Biochemist: The target is an Smr domain-containing protein: MAKLVLDLHDIYNKGGQIEAELHRVMNQAVEKKISPVEIIPGKGSGQLKKHVLRFLAQPDIKKLYHRLEKDDKNFGRVFVHFKF

The starting nanobody is: EVQLLESGGGLVQPGGSLRLSCAASGFVLILNNVSWVRQAPGKGPEWVSGISPSKRKKYYADSVQGRFTISRDNSKNTLYLQMNSLRAEDTAVYYCARIENSPNPSYFNLSNIVSRGQGTLVTVSS

The predicted pose of the binder on its target:
């Protein structure tokens, strides 16, 4: 079972780079039909997780995936599930 | 597999209008920086216009600013170029192109093209 992992902890506070990485991983998932995509917002504040969720909530982006799975534990991870 | 299929080219008089289309498959337009590039006979490729993925910013070469409009229809995964007030110097083969999304982008740098279509010929002549 293949999955894609995007770990954002090393590029925190670089908003343009965050958007580019999110677009890249979503492209990779769609092109290679890989599900789920695991996005790791990193430690600390909830600001990066909020940014990731706002990205995923855009109407045109939301149409690309089936559902989100949120891990509310210490990791703050978001899994994007596609239906191919 | 990634495919880009341009259409809508043809013969038009100076001052006329054309609308080019680019149907994309194998990737999602909203997630990518995409551009129109043209190549006139005997010349190298020239960037014409681009549209950014997430901010939907639109960019134009000085030579077409105010005359051309880039747009996309995400439901059809199709990119458009509306060309108005056409001039003889707009004669070229027009290509749509997918540009690599990088953290430090020169979104419209031709060396960053990762795929393009076969092109559609636009001829502006009386």
């Amino acid at each position: 079972m293949a999955k894609l992992v995007l770990d954002l902890h090393d590029i925190y506070n670089k908003g343009g780079q965050i958007e580019a990485e999110l677009h890249r991983v979503m492209n990779q998932a769609v092109e290679k039909k890989i599900s789920p995509v695991e996005i790791i917002p990193g430690k600390g504040s909830g600001q990066l997780k909020k940014h990731v969720l706002r990205f995923l909530a855009q109407p045109d982006i939301k149409k690309l995936y089936h559902r989100l799975e949120k891990d509310d534990k210490n990791f703050g991870r978001v899994f994007v599930h596609f239906k191919f | 597999e990634v495919q880009l299929l341009e259409s809508g080219g043809g013969l038009v008089q100076p001052g006329g209008s054309l609308r080019l289309s680019c149907a994309a498959s194998g990737f999602v337009l909203i997630l990518n920086n995409v551009s129109w590039v043209r190549q006139a006979p005997g010349k190298g490729p020239e960037w014409v216009s681009g549209i950014s993925p997430s901010k939907r910013k639109k960019y134009y070469a000085d030579s077409v600013q105010g005359r051309f409009t880039i747009s996309r229809d995400n439901s059809k995964n199709t990119l458009y170029l509306q060309m108005n007030s056409l001039r003889a110097e707009d004669t070229a083969v027009y290509y749509c192109a997918r540009i690599e999304n990088s953290p430090n982008p020169s979104y419209f740098n031709l060396s960053n093209i990762v795929s393009r279509g076969q092109g559609t010929l636009v001829t502006v002549s009386s």

Structural biologist: Every structure and binding effect here is inferred by computation, not measured.

Biochemist: What does F27Y/R98I do to the binder?

Structural biologist: The starting design has no reliable pose, so Phe27 in CDR1 and Arg98 in CDR3 have no assignable partners. Computed binding goes down. Adding a hydroxyl and removing a charge leaves the pose unsettled.

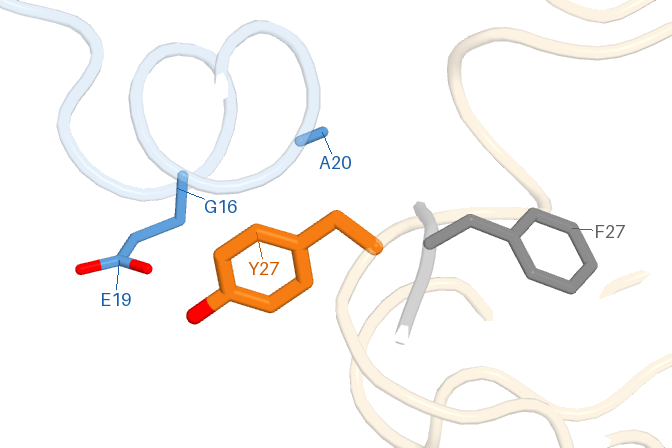
F27Y near target Gly16, Glu19 and Ala20, with the old binder overlaid on the new pose, the old side chain gray, the new one orange and target residues blue. Only one of the repeated predictions is pictured each time, with dashes for its possible hydrogen bonds; the discussion ignores those that don't recur across predictions.

Biochemist: And V28M/L31V, both in CDR1?

Structural biologist: What Val28 and Leu31 touch is uncertain. This variant is predicted to bind more weakly, with no dependable pose to explain why.

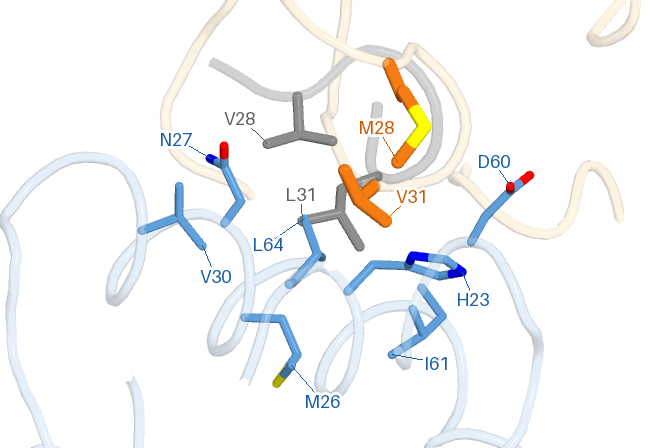
V28M/L31V with target residues including Met26, Val30 and Leu64.

Biochemist: What about K57N in CDR2?

Structural biologist: Lys57 has no established partner. Computed binding is about unchanged, and Asn57 makes no lasting target contact. The start remains the parent sequence.

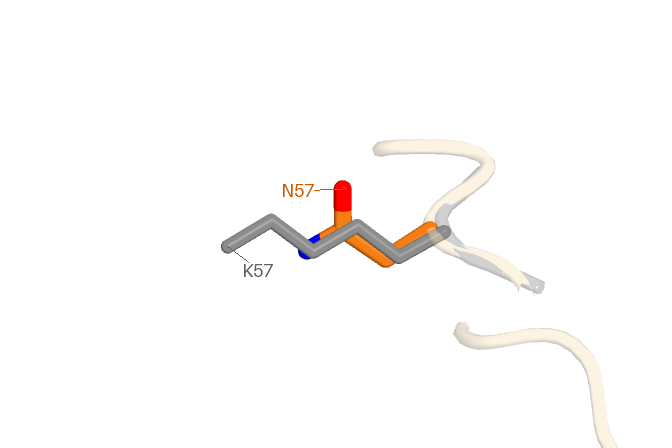
K57N, with no target residue close enough to draw.

Biochemist: How does L31S/R98H fare?

Structural biologist: Neither old side chain can be placed against the target. The prediction is worse binding, and the pose stays too uncertain to blame either swap.

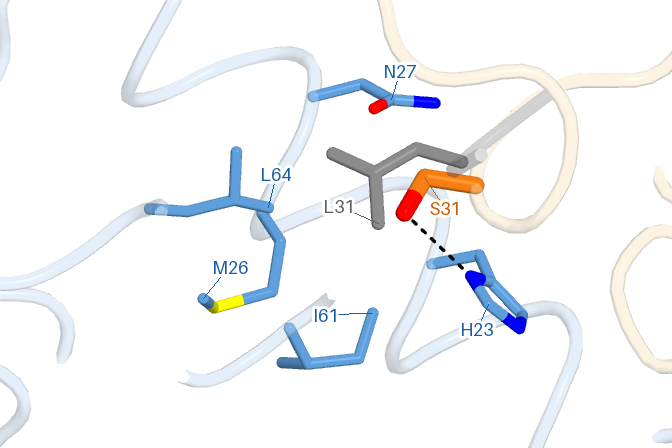
L31S with target residues including Met26, Asn27 and Leu64.

Biochemist: And the CDR1 pair I30V/L31P?

Structural biologist: Ile30, like Leu31, has undefined contacts. Computed binding falls. Proline may restrict the loop unfavorably, but no trustworthy pose supports that guess.

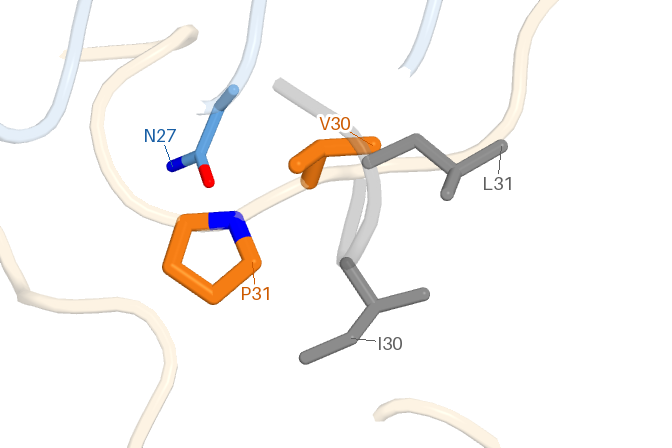
I30V/L31P near target Asn27, with the old binder overlaid on the new pose.

Biochemist: What happens with N32T/R98Y?

Structural biologist: The partners of CDR1's Asn32 are as unclear as Arg98's. Weaker binding is predicted, again without interpretable contacts.

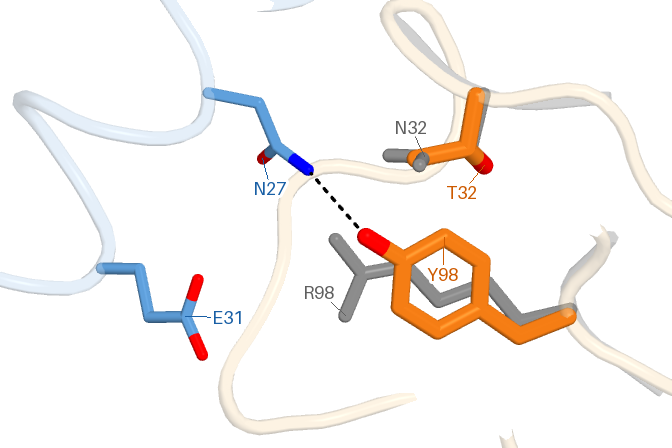
N32T/R98Y with target Asn27 and Glu31.

Biochemist: And R98N/N101W in CDR3?

Structural biologist: Arg98 and Asn101 have no settled contacts to compare. The variant is predicted to bind worse, and its placement remains unresolved despite the added aromatic ring.

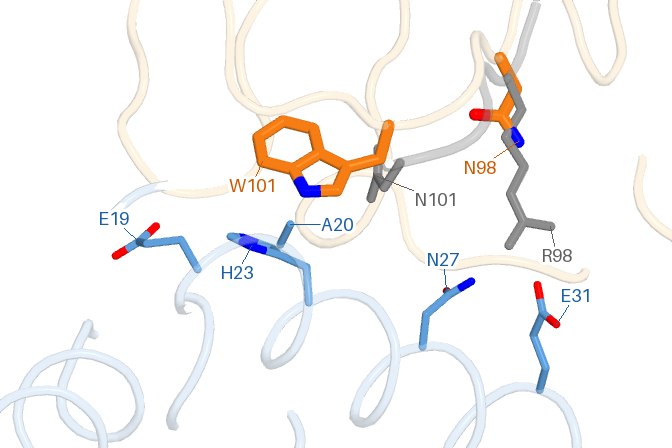
R98N/N101W with target residues including His23, Asn27 and Glu31.

Biochemist: What about I30L/N33P in CDR1?

Structural biologist: Ile30 and Asn33 begin without defined partners. Computed binding goes up, and this becomes the parent sequence. A pose emerges, with Leu30 against target Asp60, Ile61 and Leu64, a partly hydrophobic helical patch that suits leucine. Pro33 has no consistent target contact but may stiffen the loop. Either swap could be responsible.

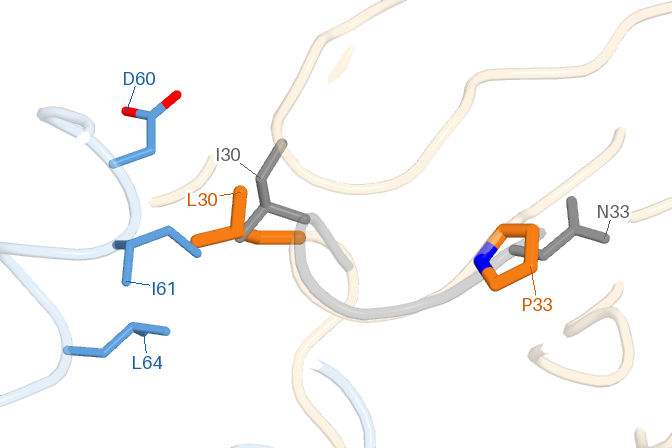
I30L/N33P with target Asp60, Ile61 and Leu64.

Biochemist: How does N101F/S102L in CDR3 compare?

Structural biologist: Asn101 has a backbone hydrogen bond with target Arg24, and Ser102 grazes target Ala20. The variant is predicted to bind far more tightly and becomes the parent sequence. Phe101 lies against target His23, Arg24 and Asn27, while Leu102 still only brushes Ala20. Binder Leu31 loses a backbone hydrogen bond to target Asn27, and binder Pro103 leaves target Ala20. A broad ring covering the helix plausibly outweighs those losses, though the two swaps are not separated here.

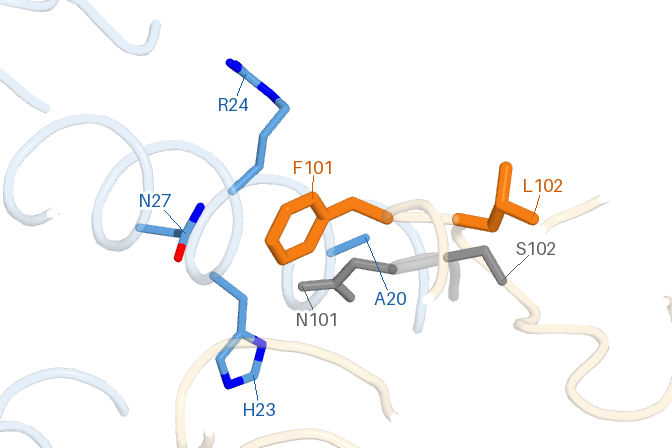
N101F/S102L with target Ala20, His23, Arg24 and Asn27.

Biochemist: What does L31H do?

Structural biologist: Leu31 nestles against target Met26, Asn27 and Leu64. Computed binding drops sharply, and the pose becomes unreliable. A polar ring probably suits this largely hydrophobic patch poorly.

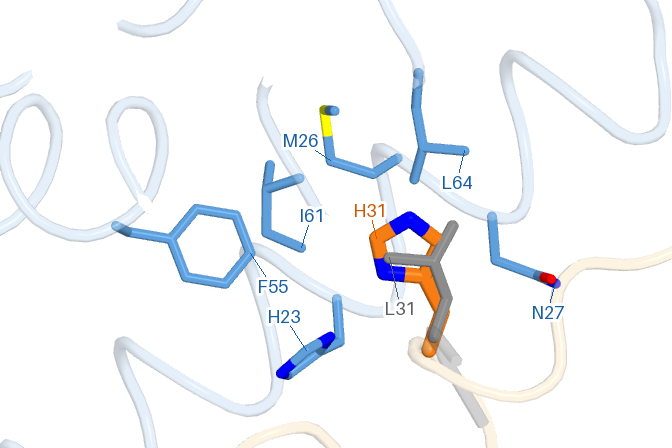
L31H with target residues including Met26, Asn27, Phe55 and Leu64.

Biochemist: And F101P/Y107L in CDR3?

Structural biologist: Phe101 covers target His23, Arg24 and Asn27, whereas Tyr107 has no persistent partner on the target. Predicted binding is far worse. Neither new residue holds a target contact, although binder Leu31 regains its bond to target Asn27 and binder Pro103 returns to target Ala20. Losing the ring at 101 seems the likelier cause, but Y107L could contribute.

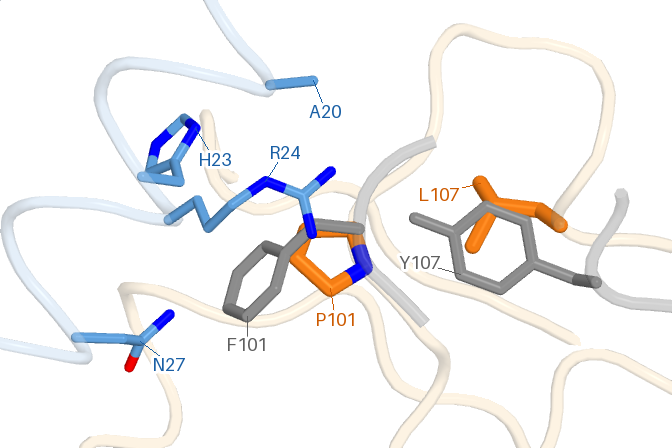
F101P/Y107L with target Ala20, His23, Arg24 and Asn27.

Biochemist: What about V28L in CDR1?

Structural biologist: Val28 touches target Val30 and Leu64. This variant is predicted to bind better, making it the parent sequence. Leu28 keeps only the Val30 contact, but binder Leu30 picks up target Leu64, and binder Ser54 meets target Ile61. The longer side chain may help by shifting how the loops sit.

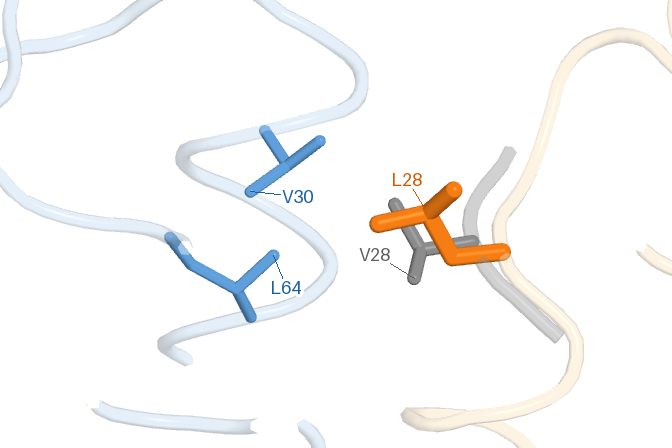
V28L with target Val30 and Leu64.

Biochemist: How does R98P/L102D fare?

Structural biologist: Arg98 now forms a salt bridge with target Glu31, and Leu102 skims target Ala20. Computed binding goes down steeply, leaving no dependable pose. Proline cannot keep the bridge and may distort CDR3, while aspartate puts charge near a nonpolar side chain. Both could matter.

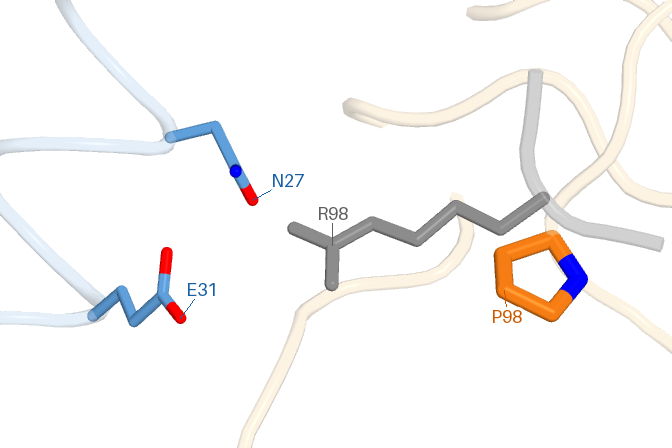
R98P with target Asn27 and Glu31.

Biochemist: And F101P alone?

Structural biologist: Phe101 still rests on target His23, Arg24 and Asn27. Much weaker binding is predicted. Pro101 merely grazes target Ala20. Binder Leu28 gains target Leu64 and binder Leu31 bonds to target Asn27, without making up the difference. This isolates position 101, where lost ring contacts and a constrained backbone are both plausible causes.

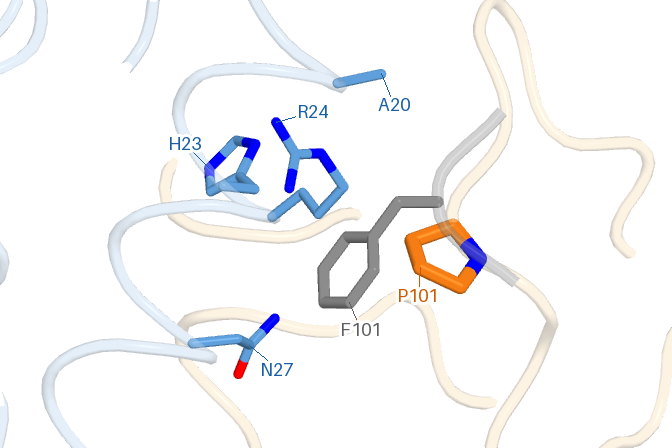
F101P with target Ala20, His23, Arg24 and Asn27.

Biochemist: What happens with L28K/L102S?

Structural biologist: Leu28 leans on target Val30, and Leu102 lightly touches target Ala20. The variant is predicted to bind far worse. Lys28 meets target Leu64 instead, and Ser102 still brushes Ala20. Binder Ser54 loses its hydrogen bond to target Gln58 and its contact with target Ile61. Binder Phe101 trades target Arg24 for Ala20, while framework Asn74 settles against target Asp60. Charge at a hydrophobic patch may displace the loops, though L102S may share the blame.

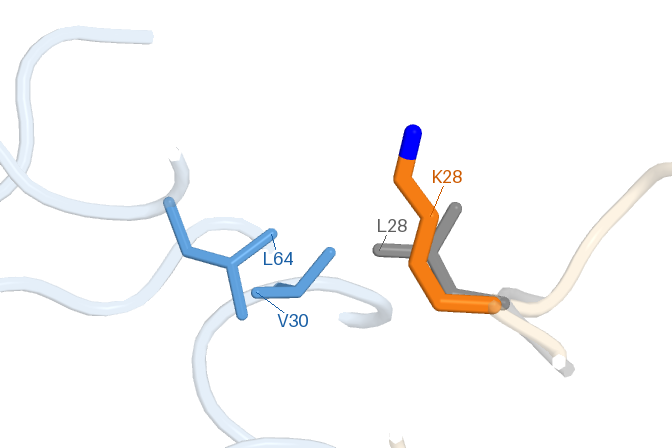
L28K with target Val30 and Leu64.

Biochemist: And L30M/F101W?

Structural biologist: Leu30 contacts target Asp60 and Leu64, and Phe101 spans target His23, Arg24 and Asn27. Computed binding falls a long way. Met30 touches target Asp60 and Ile61, and Trp101 moves to target Ala20 and His23. Binder Leu28 gains target Leu64, but in CDR2, Ser54 no longer nestles against target His23 and Ile61, and Lys55 loses its salt bridge to target Glu19. The longer or bulkier side chains may push CDR2 out of position.

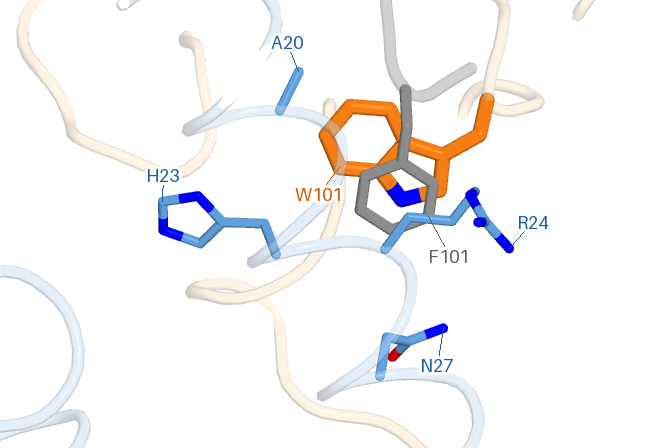
F101W with target Ala20, His23, Arg24 and Asn27.

Biochemist: Which design comes out best overall?

Structural biologist: The one carrying V28L/I30L/N33P/N101F/S102L. It is predicted to bind far better than the start, with moderate confidence in its interface: EVQLLESGGGLVQPGGSLRLSCAASGFLLLLNPVSWVRQAPGKGPEWVSGISPSKRKKYYADSVQGRFTISRDNSKNTLYLQMNSLRAEDTAVYYCARIEFLPNPSYFNLSNIVSRGQGTLVTVSS

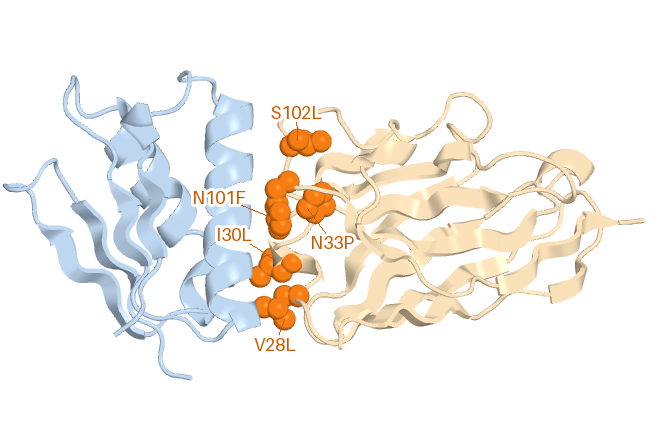
The final complex, with the target pale blue, the binder pale orange and side chains that differ from the start as orange spheres.

Biochemist: So what does this target want from a binder?

Structural biologist: The predictions favor hydrophobic side chains fitted to its helices. In CDR1, leucines at 28, 30 and 31 cover the patch around target Met26, Val30 and Leu64, possibly helped by binder Pro33. In CDR3, phenylalanine at 101 lies across target His23, Arg24 and Asn27, and Pro103 meets target Gly16 and Gln17.

Polar contacts complete the modelled interface. Binder Lys55 and Arg98 supply positive charge for target Glu19 and Glu31, respectively. Hydrogen bonds join binder Asn32 to target Asn27, binder Ser54 to target His23 and Gln58, and binder Asn74 to target Asp60. None of these is tested by a single swap.

The predictions argue most directly against histidine at binder position 31 and proline at 101. Paired swaps also caution against charge at 28 or 102, replacing Arg98, and assuming that methionine at 30 or tryptophan at 101 fits better just because it reaches farther.